The binder covered a largely helical patch on a death domain-containing protein from the sponge Amphimedon queenslandica. Leucine, alanine and methionine side chains formed a hydrophobic centre, bordered by charged residues and a short loop. All structures and outcomes here were computed, so statements about binding are predictions with no affinity measurements behind them.

Target sequence: IDVLKINDEVQETLTDKLLDIRDLATVLQELTSNQQFDYANNWKQLGLYLGLYQPTLKAIEINCRGQVKDCLMECLSSWLKGEDGVRDTRGGGSNWISLVAALDAMGEREVANNIRMKYDLS

Starting sequence of the 65-residue minibinder: SDLEELIEELEAILENAGISEEDAGWWEKVFMKIIRHLIEEGGNPEEVKEVERIIERLFRRVRRR

Predicted structure:
């Protein structure tokens, strides 16, 4: 089992794991396409688990006037731009592994599993 | 070339999602946020403006269907 660990080591340490704003549409497609993630009730908690600060999320809510789909977009945009220092702390920054970990922590197992399988994460 | 690949990915999202008129406005905001951020990062402004123009034209057509 550990025989393939060398290949995984290269994969784990390198640039393909870091997402940025260019990936926003793909991330949002994964979160909104199968109606598996209840973002209307959970977009703010997702932001907290991704490492965004409460004042950042409050400003998003106010600026979007509570339109929850726009809130989701702004929340993920903030995370992918590295706001609130999320690139320095939360599971290695803005990457698929950190997103899946946040969804798991929220109990959003179906969407987390689909992303894990599609992007071959552990 | 990076921008060409990005445009192809964005178009594929529109085709696969079966975008309604209600969702088109939201997806246009998403695409524009990406493009405007690239301008802020000091990318090639002429290429970003061309992508922005293409995106606006694409969504104008979606809204008129």
């Amino acid at each position: 089992i550990d025989v393939l660990k060398i290949n995984d080591e290269v994969q784990e340490t390198l640039t393909d794991k870091l997402l940025d704003i260019r990936d926003l549409a793909t991330v949002l497609q994964e979160l909104t396409s199968n109606q598996q993630f209840d973002y209307a009730n959970n977009w703010k908690q997702l932001g907290l688990y991704l490492g965004l600060y409460q004042p950042t999320l409050k400003a998003i809510e106010i600026n979007c006037r509570g339109q929850v789909k726009d809130c989701l977009m702004e929340c993920l945009s903030s995370w992918l731009k590295g706001e609130d220092g999320v690139r320095d702390t939360r599971g290695g920054g803005s990457n698929w592994i950190s997103l899946v970990a946040a969804l798991d922590a929220m109990g959003e197992r179906e969407v987390a599993n689909n992303i894990r399988m599609k992007y071959d994460l552990s | 070339s990076d921008l060409e690949e990005l445009i192809e990915e964005l178009e594929a999202i529109l085709e696969n999602a079966g975008i309604s008129e209600e969702d088109a406005g939201w997806w246009e905001k998403v695409f524009m946020k990406i493009i405007r951020h690239l301008i802020e990062e000091g990318g090639n402004p002429e290429e970003v403006k061309e992508v922005e123009r293409i995106i606006e034209r694409l969504f104008r057509r979606v809204r008129r269907r």

The binder's second helix supplied most of the starting interface, laying Trp26, Trp27 and Val30 across the patch formed by target Leu24, Ala25, Leu28 and Met73. Each mutant was built on and compared with the baseline, the best design up to that point.

## Mutant 1: D23G, F31L, H37Y

Together, D23G, F31L and H37Y were expected to reduce affinity. Gly23 could not keep the salt bridge from Asp23 to target Lys69, and Leu31 lost the packing of Phe31 against target Ala25. Tyr37 retained target Ile21 but left Lys81. Binder Trp26 gained a hydrogen bond to target Asp70, apparently too little to compensate.

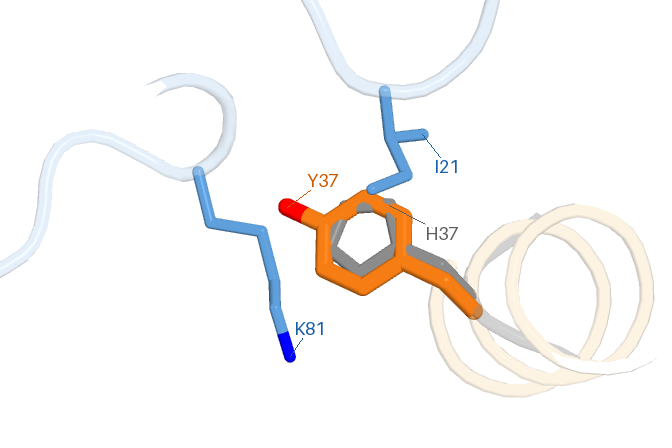
H37Y beside target Ile21 and Lys81, with the old side chain gray, the new one orange and target residues blue. In every panel, a dashed line is a polar contact in that particular model; the discussion ignores those that don't recur across predictions.

## Mutant 2: L6M, L10I, N16R

With L6M, L10I and N16R, predicted affinity was essentially unchanged. These first-helix positions had only grazed target Arg22, Ala25 and Gln29, and their replacements made no steady contact. Binder Ile13 also lost its packing, suggesting that this edge contributed little in the starting design, which remained the baseline.

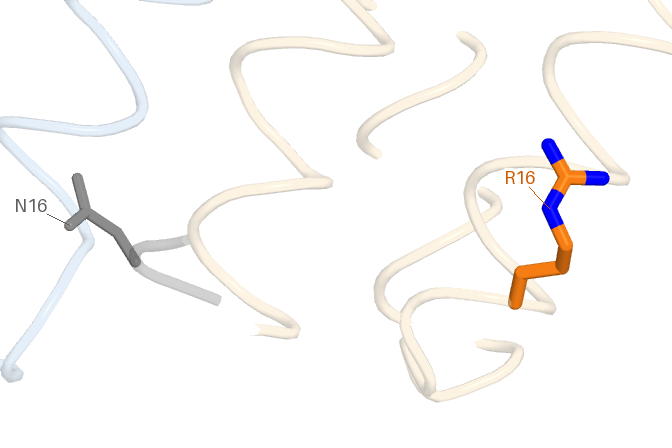
N16R, with the old binder laid onto the new pose and no target residue close enough to draw.

## Mutant 3: I13F, I34Q, H37S

The combination of I13F, I34Q and H37S improved the modelled interface. Ile34 had only packed against target Leu24, whereas Gln34 added packing on Ala25 and hydrogen bonds to the backbone of Arg22 and Ala25. Ser37 kept target Ile21 and hydrogen-bonded to Lys81, while Phe13 kept target Gln29 but left Ala25. Salt bridges also appeared from binder Asp2 to target Arg22 and from binder Glu40 to target Lys81.

Better polar pairing around the loop was a plausible cause, though no single mutation could be credited. All three were carried into the new baseline.

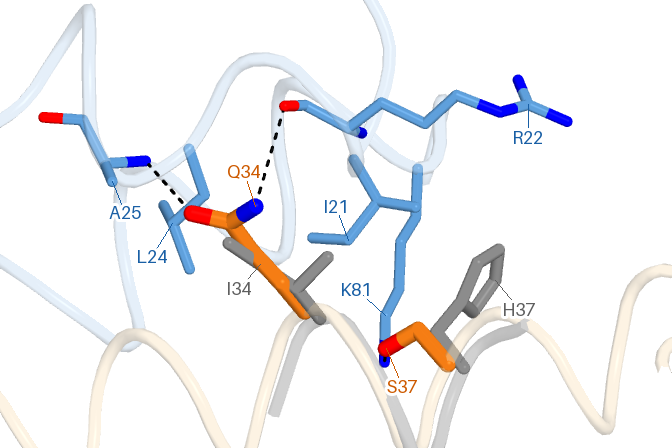
I34Q and H37S with target Ile21, Arg22, Leu24, Ala25 and Lys81.

## Mutant 4: F13M, F31Q, K33Y

Introducing F13M, F31Q and K33Y lowered predicted affinity. Met13 still met target Gln29, but polar Gln31 scarcely reached Ala25. Tyr33 hydrogen-bonded to target Glu74 and Ser77, at the cost of the lysine's salt bridge to Glu74 and packing on Leu24. Binder Trp26 also lost its hydrogen bond to the backbone of target Lys69. Any of these losses could have contributed.

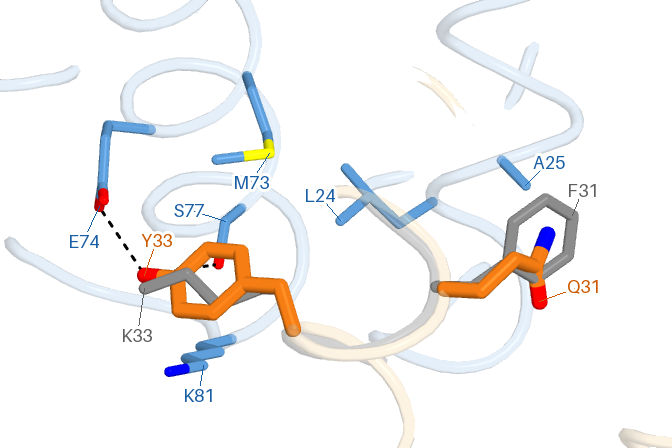
K33Y and F31Q with target Leu24, Ala25, Met73, Glu74, Ser77 and Lys81.

## Mutant 5: W27L

W27L alone made the modelled interface deteriorate sharply. The tryptophan had spanned target Ala25, Leu28 and Gln29, and the leucine held none of them steadily. Hydrophobicity was evidently insufficient here, and the reach and broad face of the indole ring probably mattered.

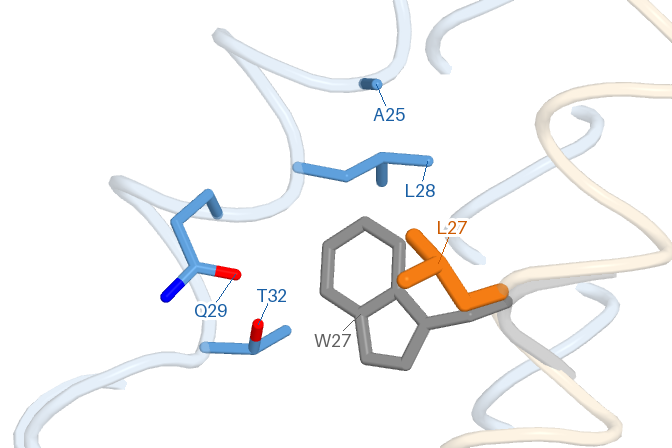
W27L with target Ala25, Leu28, Gln29 and Thr32.

## Mutant 6: I35A

I35A was expected to enhance affinity. Neither side chain made steady contact with the target, and binder Gln34 actually lost its packing on target Ala25, so the contacts did not explain the gain. Alanine favors helices more than branched isoleucine does, which may have helped indirectly. Ala35 joined the baseline.

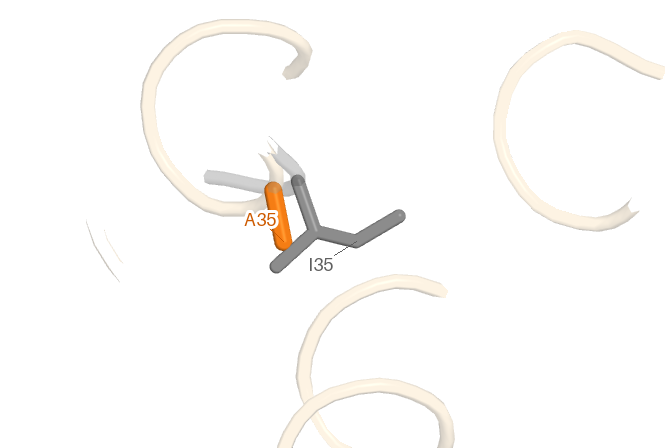
I35A, with no target residue close enough to draw.

## Mutant 7: F31M

Predicted affinity fell with F31M. Phe31 had rested on target Ala25, a contact the flexible methionine did not maintain. Around target Arg22, a salt bridge from binder Glu41 disappeared and one from Glu5 formed. Together with the leucine and glutamine variants, this suggested that a rigid ring was better at covering the small alanine.

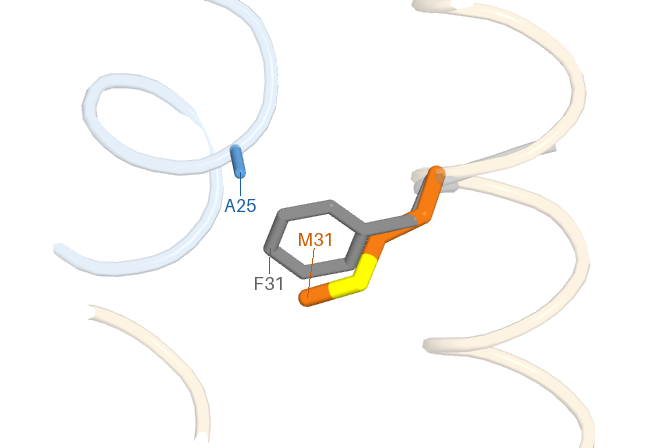
F31M with target Ala25.

## Mutant 8: Q34R

Q34R left the modelled interface about as good as before. Arg34 kept the packing and backbone hydrogen bond to target Arg22 but gave up Leu24 and the bond to Ala25. Binder Asp2 and Leu38 also stopped packing on Arg22. The full set of glutamine contacts therefore seemed dispensable, although Gln34 stayed in the baseline.

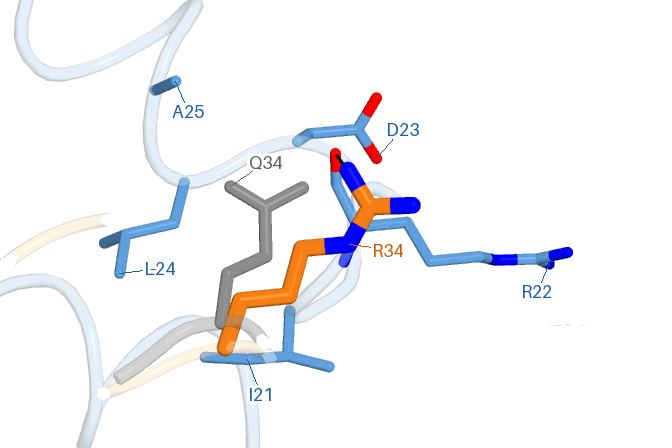
Q34R with target Ile21, Arg22, Asp23, Leu24 and Ala25.

## Mutant 9: E9L, A17G, L38F

The mutant carrying E9L, A17G and L38F was expected to bind less tightly. Positions 9 and 17 lost only marginal contacts, and Phe38 packed on target Arg22 as leucine had. Elsewhere, binder Ser37 lost its hydrogen bond to target Lys81, and Glu41 its salt bridge to Arg22. Those losses, or a helix loosened by glycine, might have accounted for the decline.

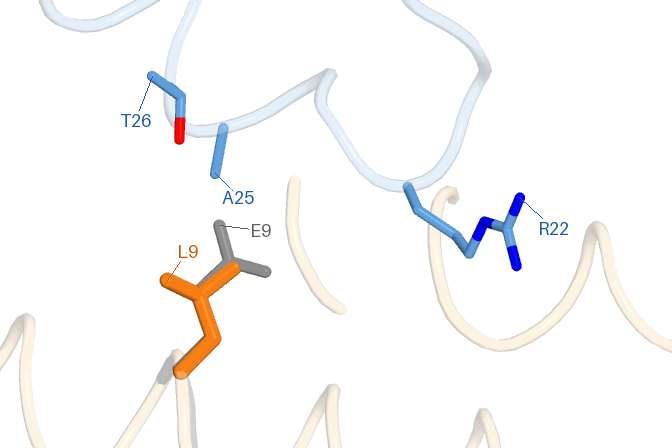
E9L with target Arg22, Ala25 and Thr26.

## Mutant 10: E9Q, E40D, E41R

E9Q, E40D and E41R had no clear net effect on predicted affinity and were not kept. Gln9 remained peripheral, and the shorter Asp40 lost the salt bridge to target Lys81. Arg41 exchanged a salt bridge with target Arg22 for one with Asp20, while packing against Arg22 despite their like charges. This end of the interface appeared to accept alternative charge pairings.

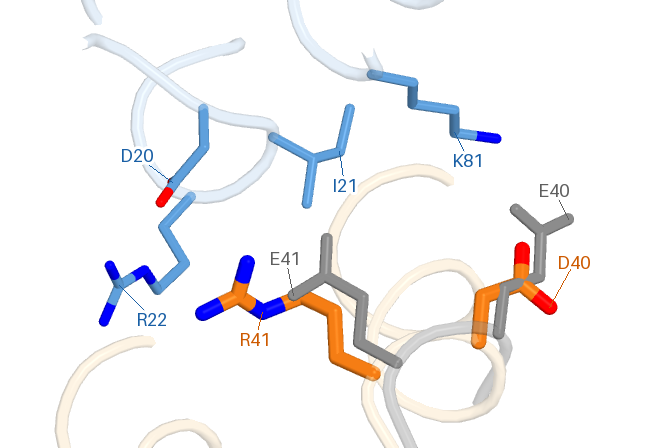
E41R and E40D with target Asp20, Ile21, Arg22 and Lys81.

## Mutant 11: K29Y

A large drop in predicted affinity followed K29Y. Lys29 had combined a salt bridge to target Asp70 with packing on Met73. Tyrosine preserved the packing and hydrogen-bonded to target Glu74, but offered no positive charge to this acidic region. It may also have disturbed its neighbors, since binder Trp26 lost its backbone bond to target Lys69 and Val30 lost Met73.

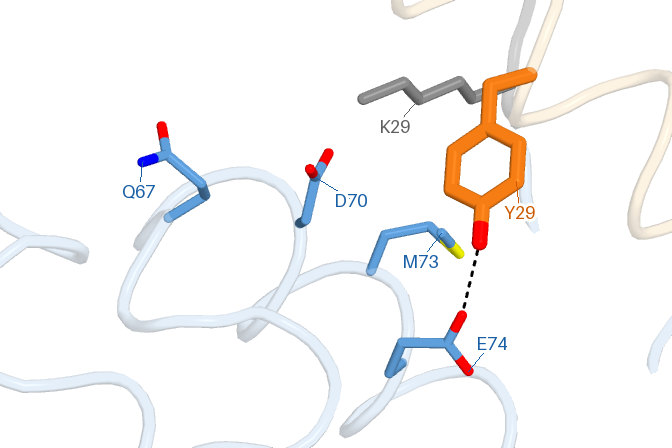
K29Y with target Gln67, Asp70, Met73 and Glu74.

## Mutant 12: D2W, Q34W, E41D

Under D2W, Q34W and E41D, the modelled interface deteriorated severely. Neither Trp2 nor the shortened Asp41 kept a salt bridge to target Arg22. Trp34 packed on target Ile21 and Arg22 but made none of glutamine's backbone hydrogen bonds, and binder Ser37 lost its bond to target Lys81. Stripping so many polar partners from the loop region at once was the likely problem.

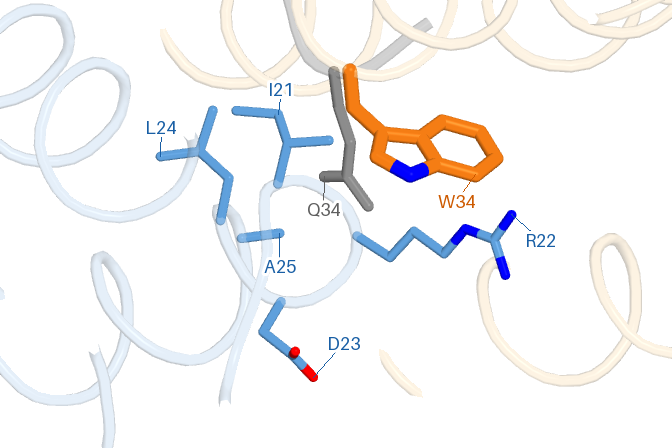
Q34W with target Ile21, Arg22, Asp23, Leu24 and Ala25.

## Mutant 13: F13T

F13T was expected to weaken binding. Threonine touched both target Ala25 and Gln29, whereas phenylalanine had packed only on Gln29, so extra contact did not mean a better design. The smaller side chain may have buried less surface, and binder Glu41 also lost its salt bridge to target Arg22.

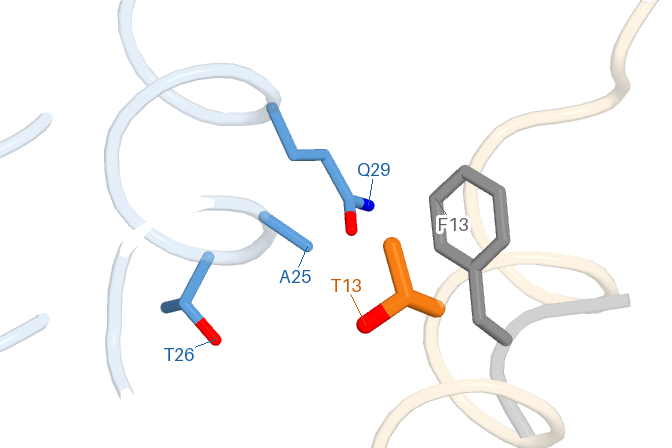
F13T with target Ala25, Thr26 and Gln29.

## Mutant 14: K33Y

On its own, K33Y greatly reduced predicted affinity. Tyr33 packed on target Met73, Glu74 and Ser77, but left Leu24 and replaced the salt bridge to Glu74 with a hydrogen bond. Binder Glu41 again lost target Arg22. In this setting, lysine's charge pairing and packing apparently outweighed the drawback of lying near the positive target Lys81.

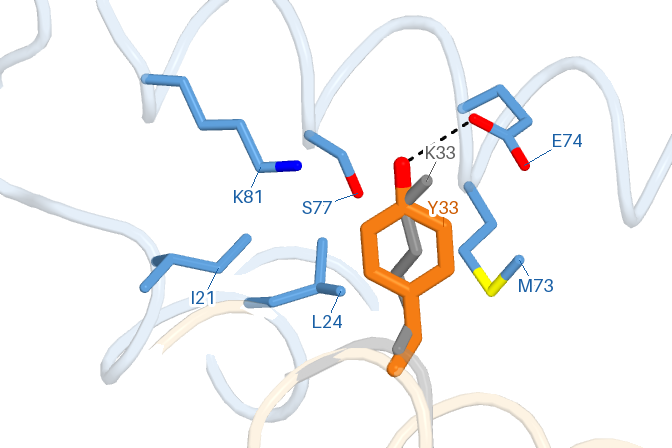
K33Y with target Ile21, Leu24, Met73, Glu74, Ser77 and Lys81.

## Mutant 15: W26F, K33Y, Q34I

When W26F, K33Y and Q34I were combined, predicted affinity held about level. Phe26 kept the packing on target Leu28, Lys69 and Met73 without tryptophan's backbone hydrogen bond, and Ile34 packed only on target Leu24. This time Tyr33 met target Ile21 and Ser77 and hydrogen-bonded to Lys81 instead of Glu74. The cost of tyrosine thus seemed to depend on its neighbors, though neither accompanying mutation was tested alone. The baseline was retained.

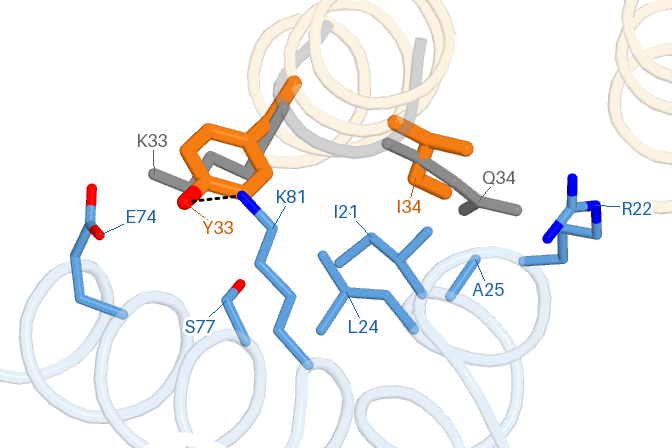
K33Y and Q34I with target Ile21, Arg22, Leu24, Ala25, Glu74, Ser77 and Lys81.

## Mutant 16: D23N

The modelled interface worsened with D23N. Asparagine is close to aspartate in size but neutral, and the salt bridge to target Lys69 faded to a glancing contact. This pointed to the negative charge as the useful feature, consistent with the earlier glycine variant.

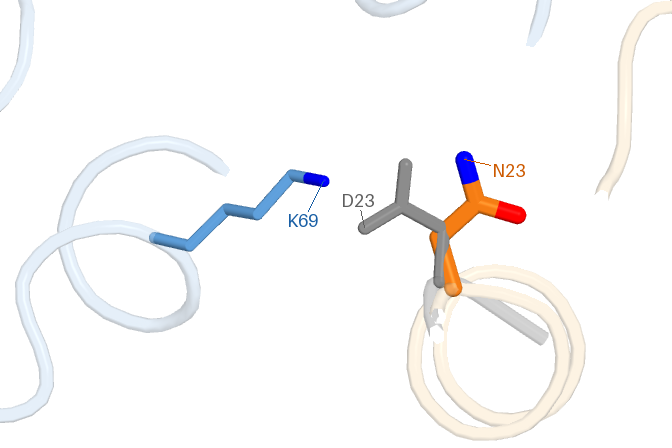
D23N with target Lys69.

## Mutant 17: K29D, V30I, F31P

K29D, V30I and F31P were expected to reduce affinity drastically. The binder could not be placed with confidence, so no new contacts could be read. Aspartate would bring a like charge toward target Asp70, isoleucine could crowd valine's place in the hydrophobic centre, and proline could disrupt the helix while removing the ring over target Ala25. Their separate effects remained unknown.

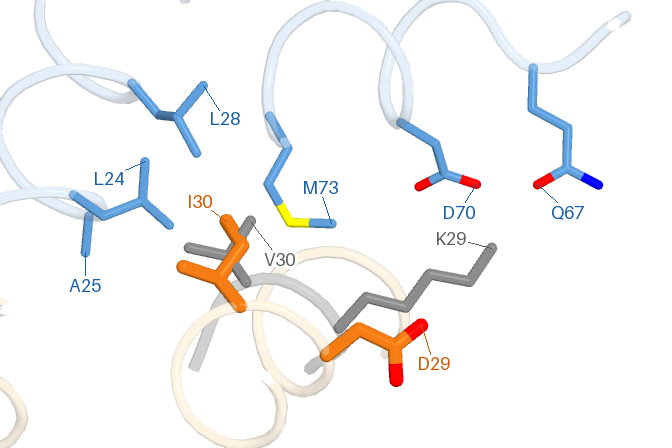
V30I and K29D with target Leu24, Ala25, Leu28, Gln67, Asp70 and Met73.

## The resulting design

The best design overall was mutant 6, carrying I13F, I34Q, H37S and I35A. Its interface was confidently modelled, and its predicted affinity was far better than that of the starting binder.

Final sequence: SDLEELIEELEAFLENAGISEEDAGWWEKVFMKQARSLIEEGGNPEEVKEVERIIERLFRRVRRR

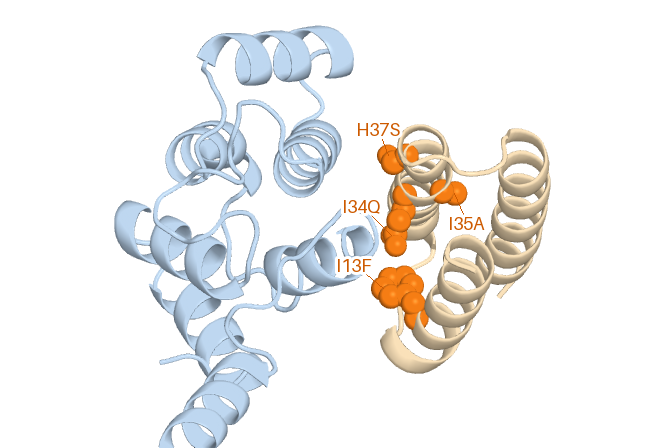
The whole final complex, with the target pale blue, the binder pale orange and the side chains that differ from the start as orange spheres.

## What the predictions favored

The predictions favored a helix covering target Leu24, Ala25, Leu28 and Met73 with aromatic side chains at binder positions 26, 27 and 31, around a compact Val30. Trp27 and Phe31 each outperformed a nonaromatic replacement, while position 26 accepted phenylalanine in one combination. On the first helix, Phe13 was preferred to threonine against target Gln29.

At the rim, they favored complementary charges: binder Asp23 for target Lys69, Lys29 for Asp70, and Lys33 for Glu74. Near the loop, the best design used binder Gln34 to bond to the target backbone, Ser37 and Glu40 for target Lys81, and Asp2 and Glu41 for target Arg22, although several of these contacts proved exchangeable. Alanine was preferred to isoleucine at binder position 35, without any steady target contact.

The changes to avoid were replacing the ring at 27 or 31, neutralizing 23 or 29, placing tyrosine at 33 on its own, and removing the loop's polar partners all at once. Charge reversal at 29 and proline within the binding helix also looked risky, though they were tested only in combination.